Student: The site on this target, catechol 2,3-dioxygenase from Sphingomonas, mixes prolines, glycines and alanines with charged side chains. How does a binder grip such small residues while satisfying their polar neighbours?

Tutor: We can explore that with a 75-residue minibinder. All structures and binding effects here are computed estimates, untested by experiment. Each mutant is compared with the parent, the best design up to that point.

Student: Here are the sequences.

Target: MGVIKGIEHVGITVPGIEAAERFFQQAFGAKTLYALIEKGGKSQEGDEMCDKNGLEPGTRIIAMRMMRIADGANVELFEVEGGHGATADAPSHMGIHHFALYVDDLEEAAARFRDAGGTMREGPIELGGKEKGPGNRCWFGVAPWGMQVEFIHLPSPIALDDQASSGPRWLPG

Starting binder: SDEEDERTISRIEALLDLAEAYQRRPGWTNAKNLDRAEAALERLLAKLKDPEKRAEYERKVREAIEALEEIRRQQ

Computed backbone of the complex, before any changes:
Amino acid sequence: MGVIKGIEHVGITVPGIEAAERFFQQAFGAKTLYALIEKGGKSQEGDEMCDKNGLEPGTRIIAMRMMRIADGANVELFEVEGGHGATADAPSHMGIHHFALYVDDLEEAAARFRDAGGTMREGPIELGGKEKGPGNRCWFGVAPWGMQVEFIHLPSPIALDDQASSGPRWLPG
Amino acid sequence: SDEEDERTISRIEALLDLAEAYQRRPGWTNAKNLDRAEAALERLLAKLKDPEKRAEYERKVREAIEALEEIRRQQ
């Protein structure tokens, strides 16, 4: 098999680490595993750090949290200072469009996301085409700082292309 | 119930922290995210059942929304 075993985590820059950590806990039941960088302690900075991490010169990483959602994957949250901070206005901006969480109950996941401060887009969406099947649905939401998330529930089988030899779409255990 | 209100308060507190984060770096947000934060604060405030808790958090939410509106005006 290949050397790559799967997605281990995604990194997410957030406007405030405390707010984002609480949002992940409240919306998704995420658990904080550890913090490598704490406010009030030593930040990560300097030209070598910025070069190795792809950060604009002068950027400082002032806080970091490693979190896990359910059985995985992990999520790494960063708060930074310096550089030219910006936020995406829409998923059409180049980069990560969203990430998705498989859920057992779409309406309950949406309710928890809203209660934590998230905004749900119009939906849920009945999946079509190769993803069509009784109960197969998704629903997009946006965290209070603009991060887009998809909730997806696939209780019914879906169609795969001729590359069925690639194996099934991943489903939780 | 008191447990529902405590959960709601915890959620409001997270959004108040977000509003403070935006105040530290006002150029690092945009109108859509300001709208989202304000709407979420108002929605959560409306969920508080206890009148004393609602009055306390009404002041805090109002102050946060005013700060976010000041950021909007400067953009």

Take L44H. The binder's L44, in helix 2, only grazes target D115. How would you characterise the outcome?

Tutor: Predicted binding is severely impaired, and the mutant has no reliable docked arrangement. Histidine's rigid, polar ring may fit poorly here, though so slight an original contact hardly explains the loss.

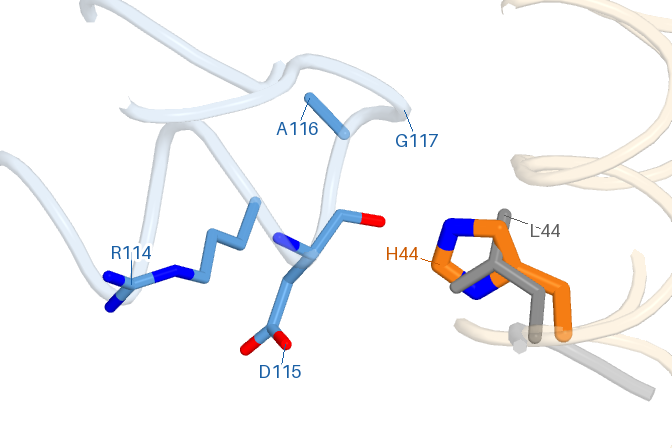
L44H near target R114, D115, A116 and G117, with the old side chain gray, the new one orange and the target's residues blue. Here and below, any dashes link polar atoms that lie close in one sampled model; the discussion ignores those that don't recur across predictions.

Student: Binder R11, in helix 1, rests against target Q26, D115 and A116. How would binding shift with R11Y?

Tutor: It would likely weaken. Tyrosine touches the same residues, so the contacts alone don't explain it. Arginine's flexibility and positive charge may better suit a spot beside the target's acidic D115.

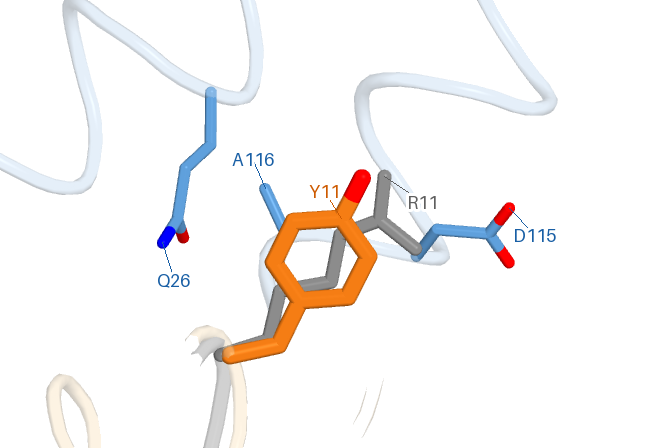
R11Y beside target Q26, D115 and A116.

Student: I wonder how A14T affects recognition. That helix 1 alanine lies against target R22.

Tutor: Predicted recognition improves. Threonine keeps that contact, reaches target A19, and hydrogen-bonds to target R22 and Q26. It probably suits this partly polar pocket by offering a methyl for packing and a hydroxyl for bonding. A14T is carried forward.

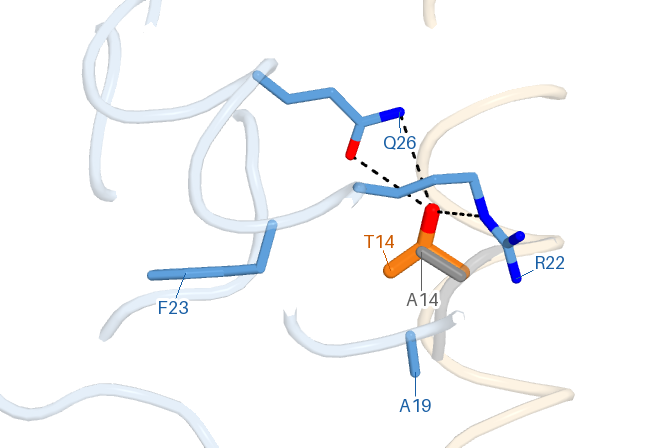
A14T among target A19, R22, F23 and Q26.

Student: In helix 2, binder N33 lies against target W145 and hydrogen-bonds to the backbone of W145 and G146. Binder R36 touches target T119 and V142, near the like charge of R121. What do N33R and R36G do together?

Tutor: They greatly weaken predicted binding, leaving no trustworthy pose. Arginine may be too long to replace asparagine's backbone bonds, while glycine removes packing and tends to destabilise helices. Either mutation could be responsible.

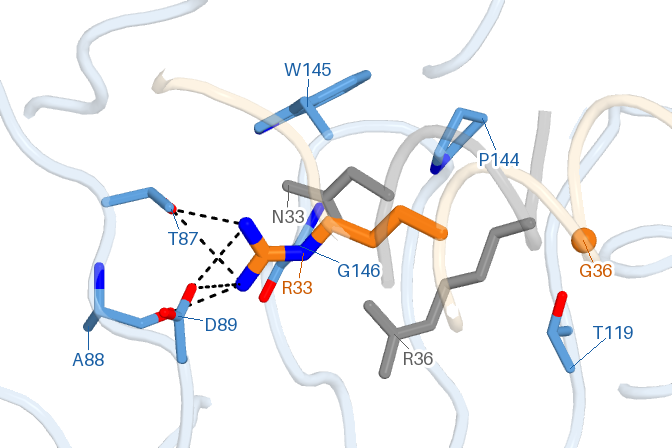
N33R and R36G with target T87, A88, D89, T119, P144, W145 and G146.

Student: Binder A40, also in helix 2, sits on target G117. Characterise the outcome of A40W.

Tutor: Binding is predicted to be badly impaired, with no convincing placement of the binder. Alanine against glycine suggests that the backbones approach closely, probably leaving no room for an indole ring.

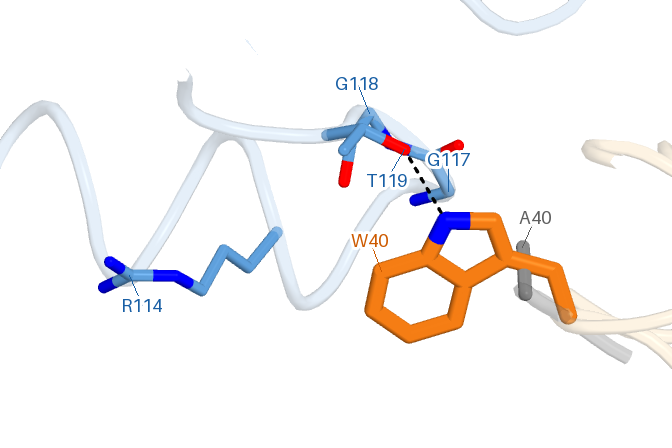
A40W near target R114, G117, G118 and T119.

Student: Binder L18, in helix 1, nestles against target P15 and P144. How would binding shift with L18M plus A40Q, which replaces that same alanine over target G117?

Tutor: It would probably weaken drastically, and no dependable complex emerges. Glutamine may crowd the glycine, as I suspect tryptophan does, or methionine may fit the prolines less well than branched leucine. This mutant can't separate the two.

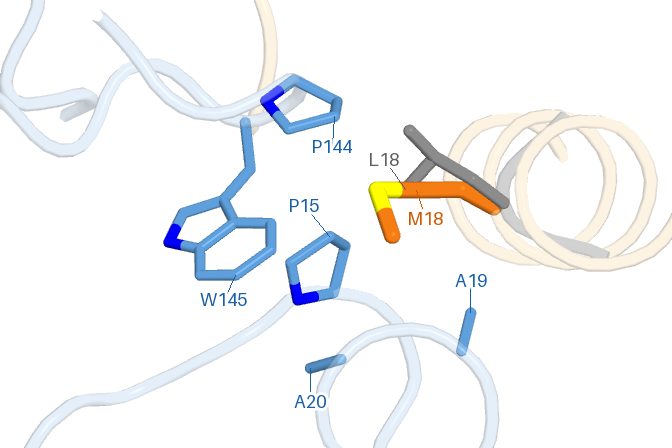
L18M with target P15, A19, A20, P144 and W145.

Student: In helix 1, binder S10 hydrogen-bonds to target Q26, while binder R24 forms a salt bridge with target E79 and lies near the positive K39. How do S10A and R24K together affect recognition?

Tutor: Predicted recognition looks essentially the same. Alanine only brushes Q26, and lysine loses the salt bridge while staying near K39. Binder K32 also loses its bond to the backbone of target D89. These polar links may contribute little, perhaps because water can replace them. The parent stays.

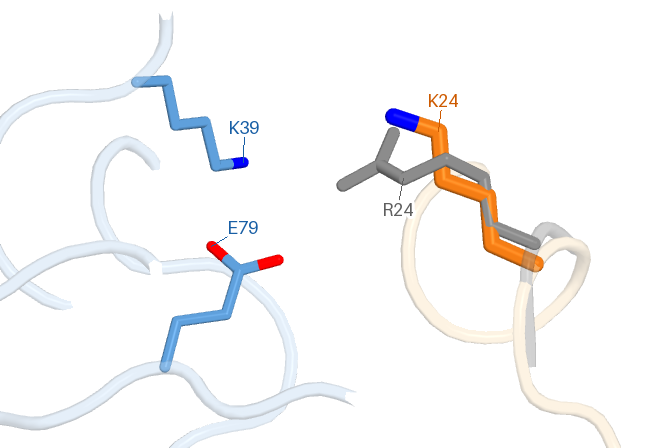
R24K near target K39 and E79.

Student: The parent's T14 touches target A19 and R22 and hydrogen-bonds to R22 and Q26. What does T14N do?

Tutor: It weakens binding in the prediction. Asparagine keeps the packing and the R22 bond and adds a bond to A19's backbone, but misses Q26. Binder S10 loses its Q26 bond too, and binder R25 its salt bridge with target E81. Polarity alone seems insufficient, so threonine's compact, branched shape probably matters.

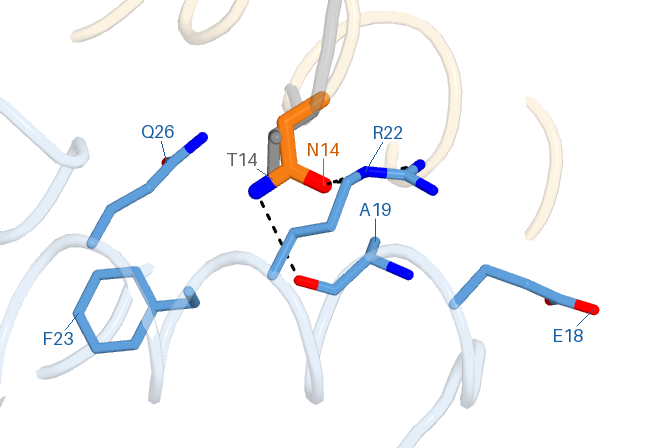
T14N among target E18, A19, R22, F23 and Q26.

Student: Return to binder R36, lying on target T119 and V142 near R121. How would you characterise R36K alone?

Tutor: Predicted binding is impaired. Lysine keeps both packing partners and no longer sits close to R121, which might sound helpful, so the contacts don't account for the result. Perhaps arginine's flat guanidinium covers this surface better.

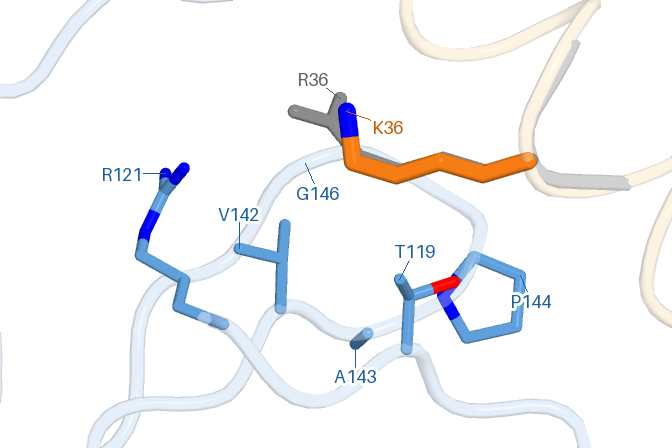
R36K with target T119, R121, V142, A143, P144 and G146.

Student: Q75, at the binder's C-terminus, has no lasting contact with the target. How would binding shift with Q75M?

Tutor: It would probably not shift. Methionine finds no stable partner either, so its hydrophobicity presumably goes unused. The parent keeps glutamine.

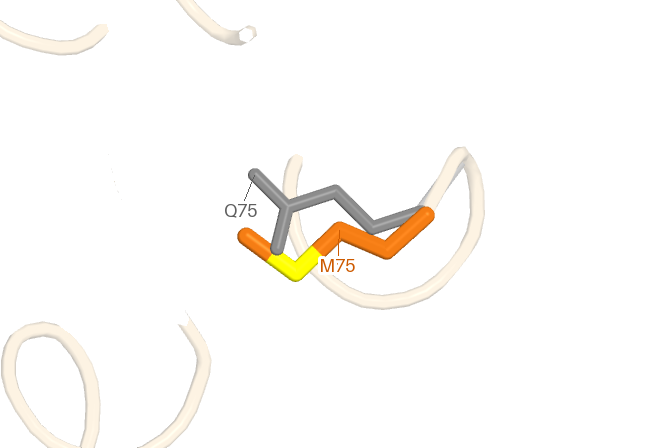
Q75M, with no target residue close enough to be drawn.

Student: Binder R43, in helix 2, leans on target R114 and hydrogen-bonds to the backbone of R114 and G118. I wonder what R43L means for recognition.

Tutor: Recognition is expected to suffer. Leucine makes no persistent target contact, although binder W28 picks up one with target G82. Backbone carbonyls accept hydrogen bonds, and leucine has neither arginine's donors nor its reach, which likely explains the loss.

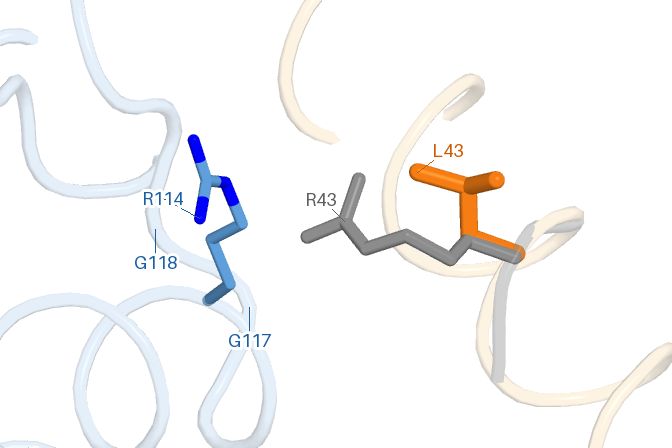
R43L near target R114, G117 and G118.

Student: What does L18Y do, replacing just the leucine that rests on target P15 and P144?

Tutor: It sharply weakens predicted binding, and the binder has no credible pose. Tyrosine's long ring and hydroxyl probably cannot fit where leucine does. This shows the position is sensitive, but doesn't settle whether methionine is to blame in the earlier pair.

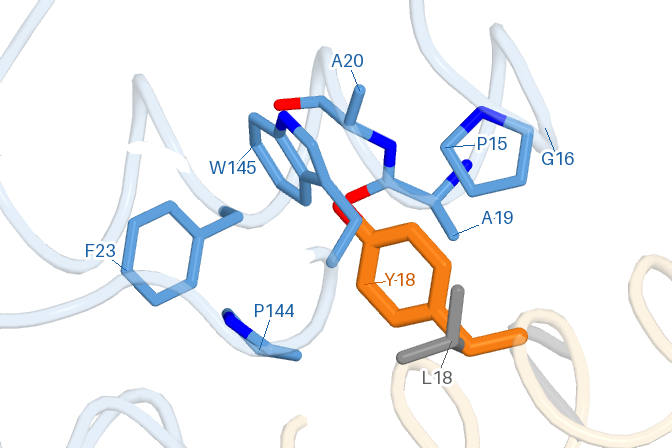
L18Y among target P15, G16, A19, A20, F23, P144 and W145.

Student: Back to binder L44 and its glancing contact with target D115. Characterise the outcome of L44N.

Tutor: Predicted binding is about unchanged. Asparagine hydrogen-bonds to D115's backbone, and binder W28 gains contact with target G82, without a net benefit. Since a polar residue is tolerated, histidine's trouble more likely lies in its ring shape. Leucine stays.

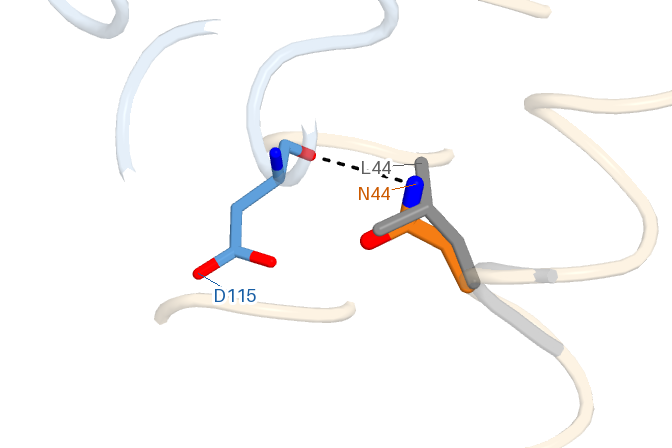
L44N beside target D115.

Student: Binder A37, in helix 2, makes no consistent contact with the target. How would binding shift with A37V?

Tutor: It would probably strengthen. Valine reaches target P144, which binder L18 also touches. Its extra methyl groups plausibly fill a gap beside the proline's nonpolar ring. A37V joins A14T in the parent.

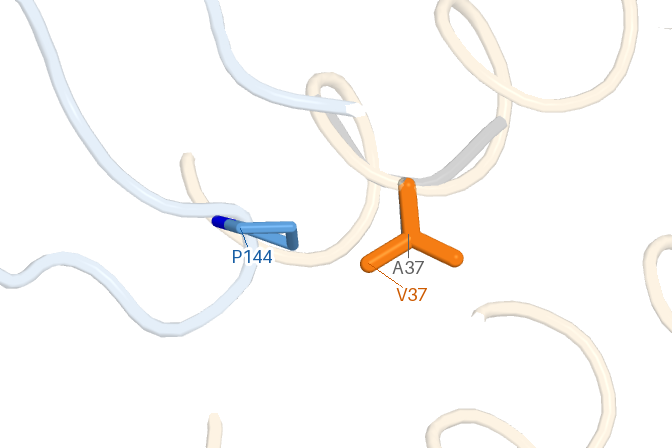
A37V beside target P144.

Student: How does S10A on its own affect recognition, given the binder serine's hydrogen bond to target Q26?

Tutor: Recognition looks much the same in the model. Alanine scarcely reaches Q26, while binder R11 gains contact with it. As the earlier pair suggests, the serine's bond seems dispensable, perhaps because the parent's T14 also engages Q26. Nothing is carried forward.

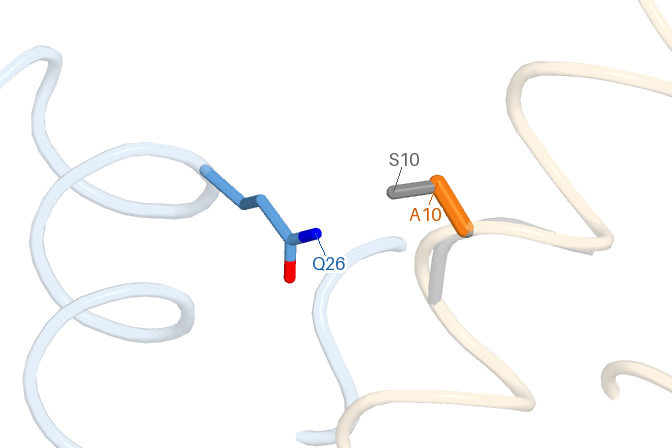
S10A beside target Q26.

Student: Binder A21, in helix 1, touches target P15, and binder W28, in the following loop, lies on target V80 and G85. What do A21V and W28L do together?

Tutor: They strengthen predicted binding. Valine contacts target P15 and G16, and leucine trades tryptophan's partners for P15. Binder R24 is no longer close to target K39, while binder R25 loses its backbone bond to target P15 and its packing on E79. Closer nonpolar packing around the proline may outweigh those losses, though neither mutation can be credited alone. Both enter the parent.

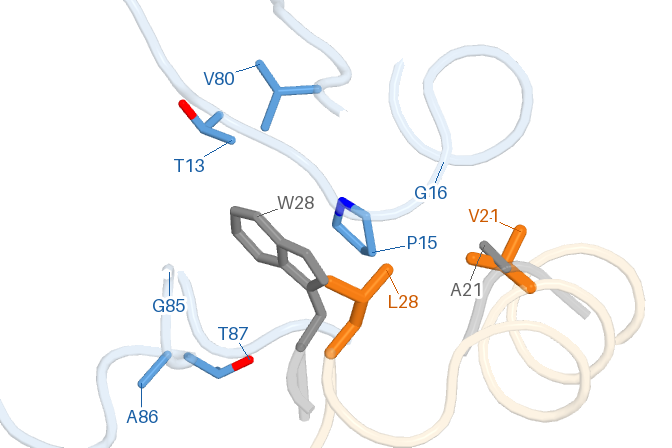
W28L and A21V with target T13, P15, G16, V80, G85, A86 and T87.

Student: Binder G27, in that loop, and E52, in helix 3, both lack stable target contacts. How would you characterise G27Q with E52A?

Tutor: Binding is predicted to be essentially unchanged. Glutamine just skims target G85, alanine finds no partner, and binder R43 stops leaning on target R114. Both positions probably lie too far out to matter much, and the parent is retained.

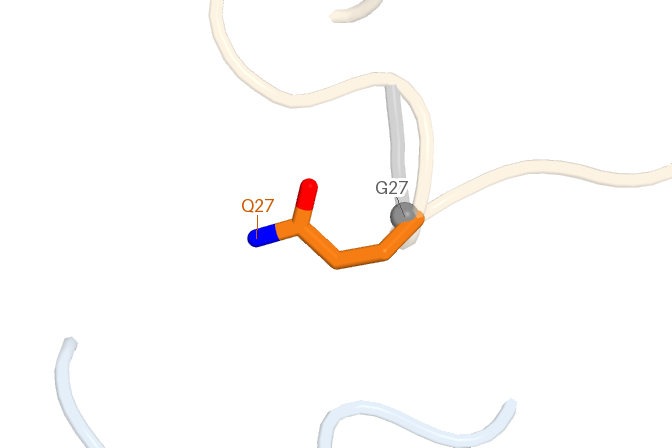
G27Q, with no target residue close enough to be drawn.

Student: Which design comes out best overall?

Tutor: The one carrying A14T, A21V, W28L and A37V. It is predicted to bind far better than the starting binder, with a confidently modelled interface.

Final binder: SDEEDERTISRIETLLDLAEVYQRRPGLTNAKNLDRVEAALERLLAKLKDPEKRAEYERKVREAIEALEEIRRQQ

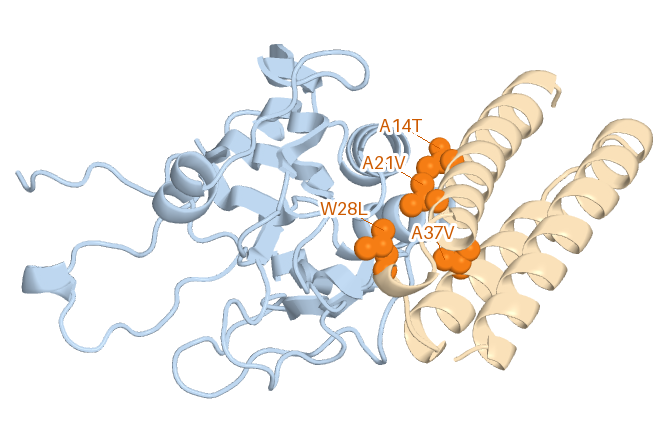
The whole final complex, with the target pale blue, the binder pale orange and the side chains that differ from the start as orange spheres.

Student: So what does this target want from a binder?

Tutor: The predictions favour snug aliphatic packing around the target's two prolines. Binder L18 spans P15 and P144, V37 adds to the P144 side, and V21 and L28, supported only as a pair, gather on P15. At binder position 14, threonine does best among the residues tried, touching target A19 while bonding to R22 and Q26.

Around that core, they favour arginine at binder positions 11, 36 and 43, the last donating hydrogen bonds to the target's backbone. Binder N33 also bonds to backbone, at target W145 and G146, and seems worth keeping, though it is never changed alone. Binder position 40 appears to need a small side chain over target G117.

They argue against bulky rings at binder positions 11, 18, 40 and 44, and against assuming that every hydrogen bond pays: losing the one at binder S10 or gaining one with L44N leaves predicted binding about level.